Client: My target is a carboxyl transferase domain-containing protein from Virgibacillus salexigens, possibly just one domain of it, and I have a 72-residue minibinder.

Target: NQNVPFNMYDLIDQLIDEGSFCEIKKKFAPELITGLARMDGRAVGIIANQPRMKGGVLFPDSADKSAKFGQLCDAFNIPLLFLVDVPGFMIGTKVER

Starting design: DDFEIEFDDSGRFKLEIENLNSIRIGYFNDKGQPIIEVIISSGEKDDDLEQLKALADQIIVKLKPVMAKRNR

Folding the sequences together gives this model.
């Protein structure tokens, strides 16, 4: 399976309560995944790069997507969970500033 | 940034407390290179660090079987 990029949805599915993922703007900048979920019933916001989309490289639209989702979670005091596949992320992103 | 905690006795997971409201968990391959990073960030200053640590513990437990398969 060495020619298939890591699927970040598999990691997300492992971490969250079954059936709790509510993805937001799935078709916009799909190299970045944003969505609400629950862990042991507690709300969390997920931000993750997706290696299967453009190698997980982030661009201006994906940075904007992350920033707006982060603002939403902050407004409701929902902790953010950033999931990073490092090879795809090594091309920098402004969202970490 | 103030604290660094190695959490996993296998040596593959390393946990770092970056400030009062965020924790970073790194998962490393056999060559010591990071493959996955998980950053937990609370939106509140002066947050309850014990709650963040508990969430970090849950994440490490859930990641172990997935990452073991990825490395093998």
């Amino acid at each position: 399976n060495q020619n298939v990029p890591f699927n970040m949805y598999d990691l997300i599915d492992q971490l969250i309560d079954e059936g709790s993922f509510c993805e937001i703007k799935k078709k916009f900048a799909p190299e970045l995944i944003t969505g609400l979920a629950r862990m042991d019933g507690r709300a969390v916001g997920i931000i993750a790069n997706q290696p299967r989309m453009k190698g997980g490289v982030l661009f201006p639209d994906s940075a904007d997507k992350s920033a707006k989702f982060g603002q939403l979670c902050d407004a409701f005091n929902i902790p953010l969970l950033f999931l990073v596949d490092v090879p795809g992320f090594m091309i920098g992103t402004k969202v970490e500033r | 940034d103030d604290f660094e905690i190695e959490f996993d006795d296998s040596g593959r997971f390393k946990l770092e407390i970056e400030n009062l409201n965020s924790i970073r968990i790194g998962y490393f391959n056999d060559k010591g290179q990071p493959i996955i990073e998980v950053i937990i960030s609370s939106g509140e200053k002066d947050d309850d660090l014990e709650q963040l640590k508990a969430l970090a513990d849950q994440i490490i437990v859930k990641l172990k079987p997935v990452m073991a398969k990825r490395n093998r």

How does the binder sit?

Consultant: Its fourth strand pairs with a target strand, with I35, E37, I39 and S41 making backbone hydrogen bonds to target V86, V84, F82 and L80, respectively. Alongside, the binder's helix lays L55, I59 and L63 over a hydrophobic patch that includes target L11, L15, M39 and L81. Binder Q58, K62 and R70 add polar contacts. All structures and binding effects here are predictions, not experimental findings.

Client: What happens with E37K in the strand and I59M in the helix?

Consultant: The variant scores far below the start. Originally, E37 rests against target V86, and I59 touches target L15, M39 and L81. With a reversed charge and a longer, flexible side chain in their places, no reliable binding arrangement emerges, so I can't tell which swap is responsible.

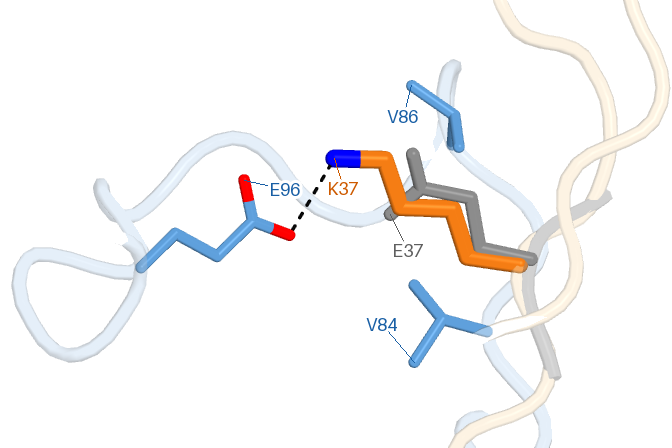
E37K near target V84, V86 and E96, with the old side chain gray, the new one orange and target residues blue. Here and below, any dashes link polar atoms that lie close in one sampled model; some don't hold up in repeat predictions, and the text doesn't count them.

Client: And E37R with P65D in the helix?

Consultant: The modelled interaction gets weaker. R37 keeps the backbone bond to target V84 but loses the contact with V86, while D65 gives up proline's faint touch on target Q14. Binder I36, K62 and L63 also lose contacts with target L11, Q14 and L15, respectively, suggesting a looser fit against the target's helix.

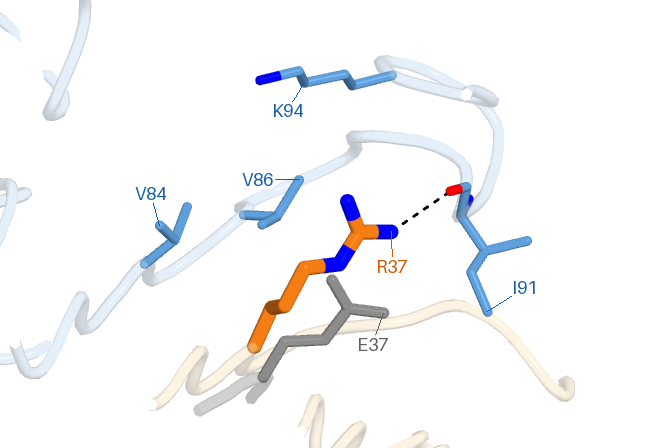
E37R with target V84, V86, I91 and K94.

Client: What about I35M in the strand and K62Y in the helix?

Consultant: That pair is far inferior by the score. In the start, I35 bonds through its backbone to target V86, and K62 lies on target L15 with a hydrogen bond to Q14. The variant cannot be placed with confidence. Tyrosine removes a positive charge and adds a rigid ring, which may fit poorly, but its effect isn't separated from methionine's.

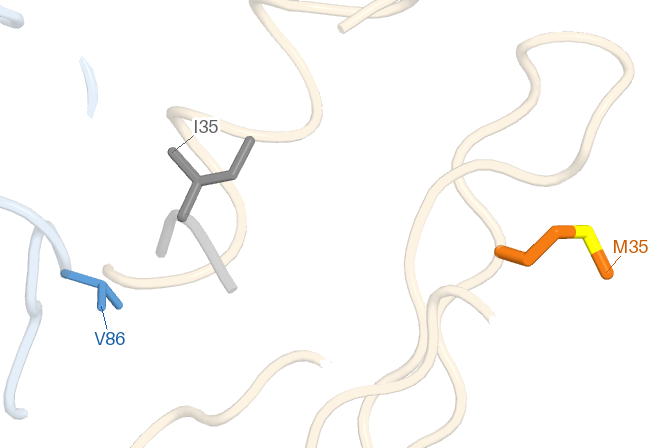
I35M near target V86, with the variant overlaid on the earlier design's pose.

Client: How do V38P in the strand and V66R in the helix fare?

Consultant: They are computed to be strongly unfavorable. The valines lie against target L83 and Q14, respectively, and without them the binder finds no convincing position. Proline lacks a backbone NH and tends to disrupt strands, making it a plausible cause, though the large arginine may contribute.

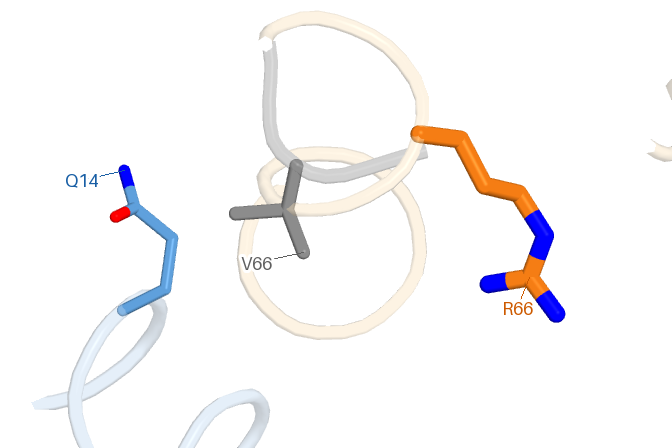
V66R near target Q14, with the variant overlaid on the earlier design's pose.

Client: Suppose we make S41D at the strand's end and E44K in the following loop?

Consultant: The score hardly moves, so the start remains the working design. D41 makes the same backbone bond to target L80 as serine. K44 drops glutamate's contact with target N77, and binder I36 comes off target L11, with little apparent net cost.

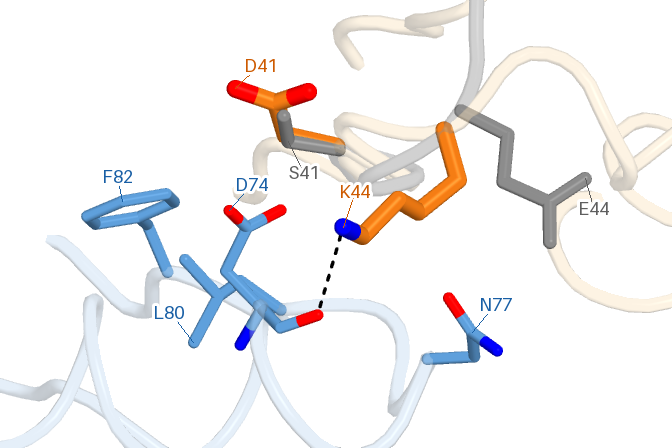
S41D and E44K with target D74, N77, L80 and F82.

Client: What do I36L in the strand and K62R in the helix do?

Consultant: This variant scores above the start and becomes the working design, carrying both swaps forward. L36 retains target L11 but loses isoleucine's contacts with F6 and D85, and binder E37 leaves target V86. R62 still lies on target L15, but trades lysine's bond to Q14 for one to the L15 backbone and adds a salt bridge with target D40. Arginine's broad, charged tip can serve several oxygen partners, which may explain the gain, although leucine could share the credit.

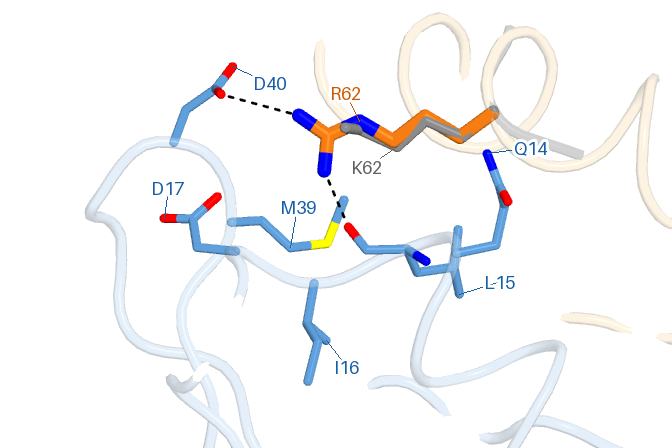
K62R with target Q14, L15, I16, D17, M39 and D40.

Client: From there, what about L36Y and the helix swap Q58N?

Consultant: The result is expected to be a much weaker binder than the working design. There, L36 sits on target L11, while Q58 touches target M39 and hydrogen-bonds to D40. Tyrosine may be too bulky, or asparagine too short, but the variant has no dependable pose to check either idea against.

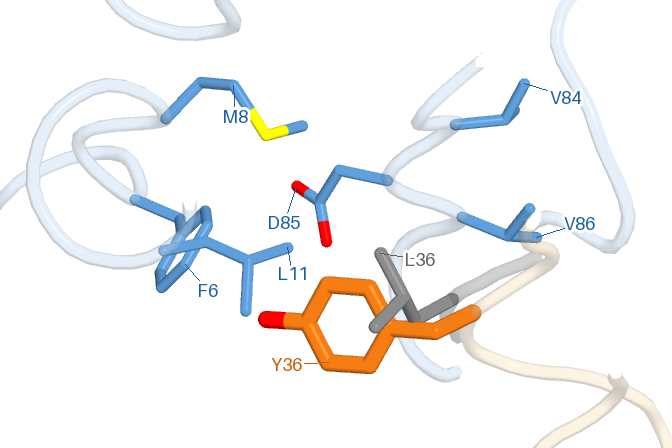
L36Y with target F6, M8, L11, V84, D85 and V86.

Client: And I35F with L55I in the helix?

Consultant: It scores about level with the working design, which stays. F35 preserves the backbone bond to target V86, and I55 keeps target M39 while adding P79. Elsewhere, binder R62 switches its salt bridge from target D40 to D17, Q58 leaves target M39, R70 loses its bridge to target D85, and E44 approaches the like-charged target D74. These gains and losses may roughly cancel.

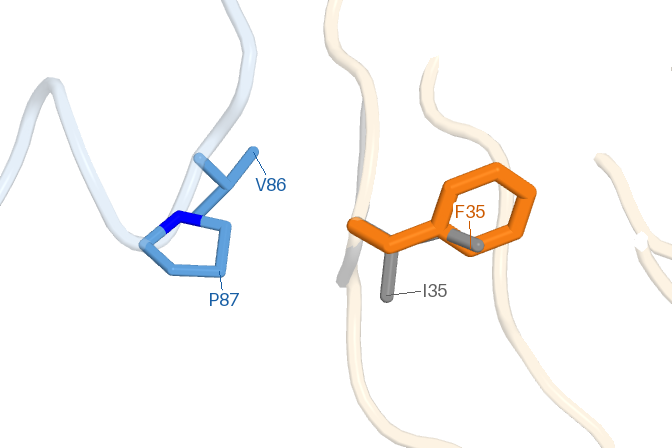
I35F with target V86 and P87.

Client: What about the helix neighbors Q58L and I59T?

Consultant: The modelled interaction gets stronger, and both swaps enter the working design. L58 gives up glutamine's hydrogen bond to target D40 but stays on M39, a good nonpolar partner for leucine. The smaller T59 keeps target L15 and releases L81. Binder L55 now reaches target V44, and R62 bridges to target D17 instead of D40. The helix may settle more comfortably on the hydrophobic patch, though neither swap is tested alone.

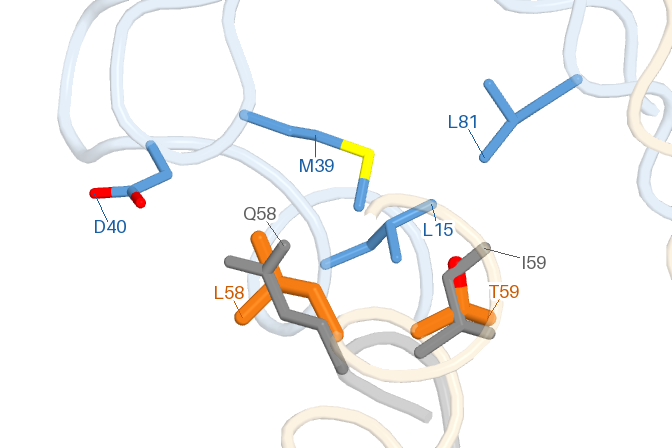
I59T and Q58L with target L15, M39, D40 and L81.

Client: How do I35W and I39D, both in the strand, compare?

Consultant: They score below the new working design. Both backbone bonds survive, but W35 loses isoleucine's contact with target P87, and D39 loses the side-chain contact with target F82. Binder R62 and L63 gain contacts with target Q14. A negative charge beside the F82 ring could be costly, as could tryptophan's bulk.

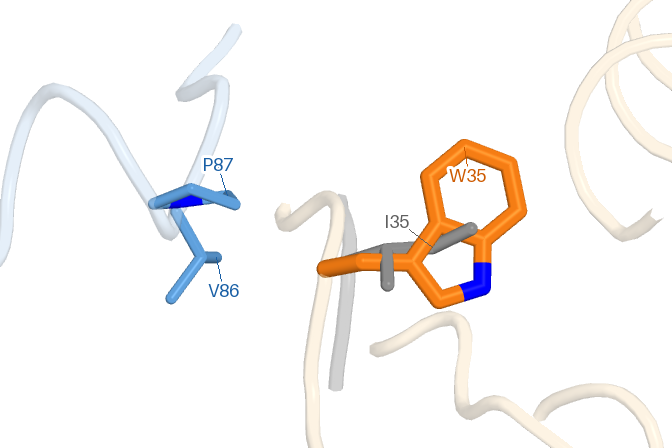
I35W with target V86 and P87.

Client: What if we pair I39S with Q51M in the helix?

Consultant: The score is essentially unchanged, and the working design stands. S39 keeps the backbone bond to target F82 but no longer rests against its side chain. M51 settles on target R42 and P79, which glutamine only grazes, and binder L55 also reaches R42. Either isoleucine's contact is dispensable or these additions compensate.

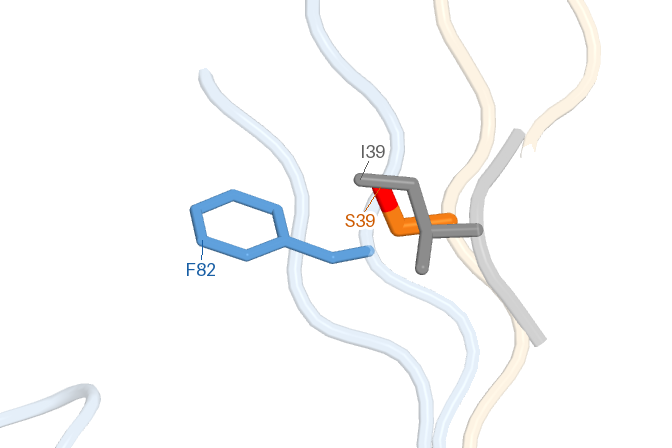
I39S beside target F82.

Client: And E37Y with R70E in the helix?

Consultant: The pair is computed to be roughly neutral and isn't carried forward. Y37 keeps the bond to target V84 and adds contact with V86, while binder R62 gains a bond to target Q14. E70 still touches target F6 but cannot form arginine's salt bridge with D85. That bridge appears expendable, at least in this combination.

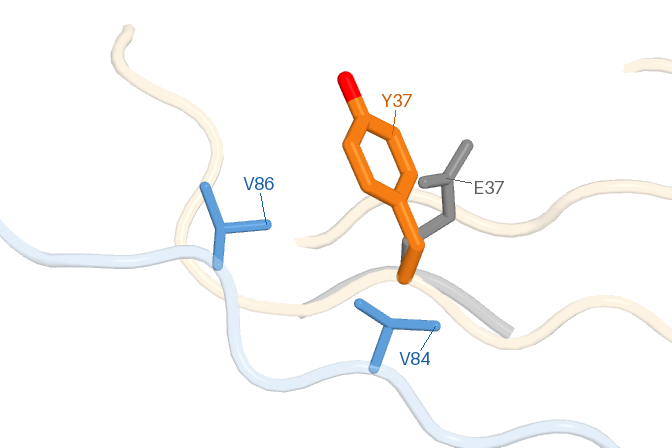
E37Y with target V84 and V86.

Client: What comes of E37N and R62V?

Consultant: This variant is inferior by the score. N37 holds the backbone bond to target V84. V62 touches target Q14 and L15, but cannot replace arginine's hydrogen bond to the L15 backbone or its bridge to D17. Binder L55 and L63 lose target V44 and L15, while binder V38, Q51 and A54 pick up target L81, P79 and R42. Losing arginine's polar contacts is a likely cause, though asparagine may also matter.

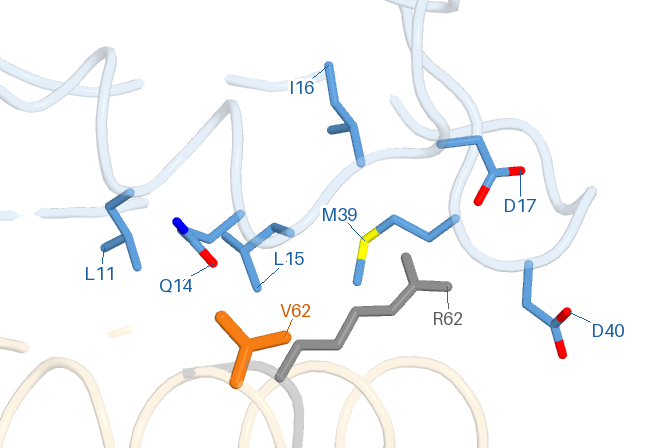
R62V with target L11, Q14, L15, I16, D17, M39 and D40.

Client: How about I40Q in the strand with T59L?

Consultant: The predicted interaction weakens sharply. In the working design, I40 lies on target L81 and T59 on target L15, whereas the variant yields no trustworthy pose. Glutamine puts a polar group by a hydrophobic surface, and leucine is shaped differently from both threonine and the original isoleucine. Either could upset the fit.

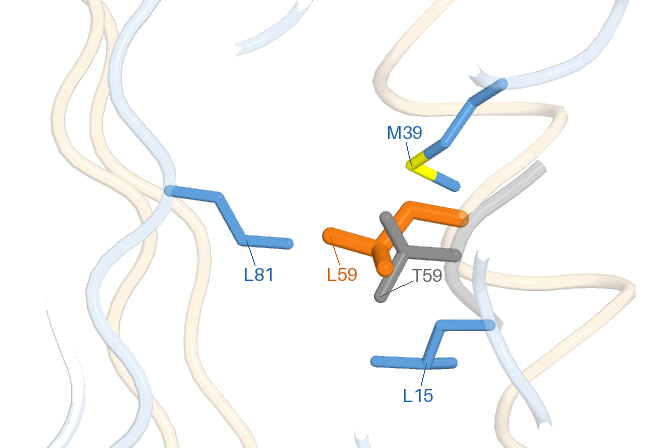
T59L with target L15, M39 and L81.

Client: What about G43A in the loop and V66K?

Consultant: Together they are computed to be unfavorable. A43 presses on target D74, which glycine only brushes. K66 exchanges valine's contact with target Q14 for D10 and L11, and binder R62 and L63 take up contacts with Q14. The contacts don't explain the decline, although the loop may rely on glycine's flexibility.

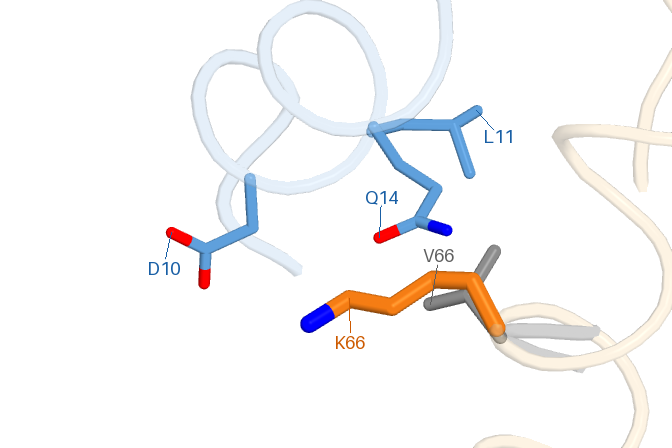
V66K with target D10, L11 and Q14.

Client: And L58W with R70W?

Consultant: It scores about the same as the working design and isn't adopted. W58 keeps target M39, adds D40 and hydrogen-bonds to the L15 backbone. W70 spreads from target F6 onto D10 and L11 but loses the D85 bridge. Binder V38 and L55 add target L81 and R42, while R62 shifts its hydrogen bond from target L15 to Q14 and loses D17. The rings seem to fit, but their added contacts bring no net gain.

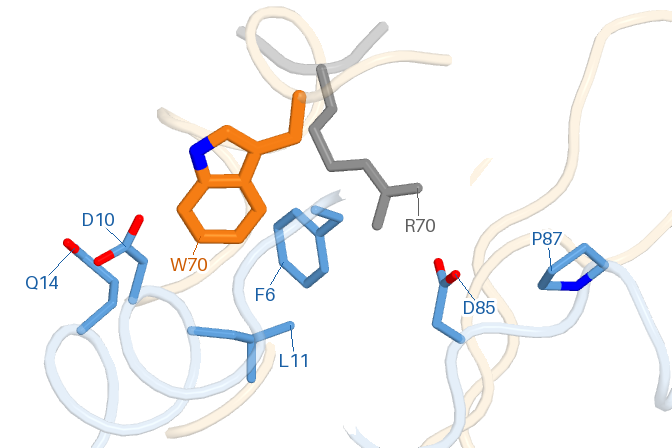
R70W with target F6, D10, L11, Q14, D85 and P87.

Client: So which design is best overall?

Consultant: The one carrying I36L, Q58L, I59T and K62R. It scores far above the start, and its interface is predicted with confidence.

Final design: DDFEIEFDDSGRFKLEIENLNSIRIGYFNDKGQPILEVIISSGEKDDDLEQLKALADLTIVRLKPVMAKRNR

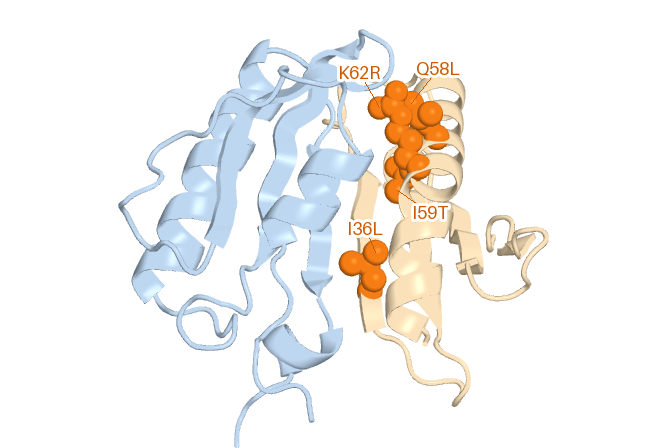
The final complex, with the target pale blue, the binder pale orange and the side chains that differ from the start as orange spheres.

Client: What does this target want from a binder?

Consultant: The predictions favor a strand paired with target L80 to V86, with a helix covering the adjacent hydrophobic patch. Binder positions 35, 37, 39 and 41 supply backbone bonds and accept some side-chain variation. Aliphatic residues at 36, 38 and 40 meet target L11, L83 and L81. On the helix, the favored set is leucine at 55, 58 and 63, a compact threonine at 59, valine at 66, and arginine at 62 to reach the target's L15 backbone and a nearby aspartate. Position 70 touches target F6 with quite different side chains.

The predictions argue against proline in the pairing strand, positive charge at 37 or 66, aspartate at 39, glutamine at 40, tyrosine at 36, methionine or leucine at 59, and losing the positive charge at 62. Because every swap comes with a partner, these preferences for individual positions remain inferences.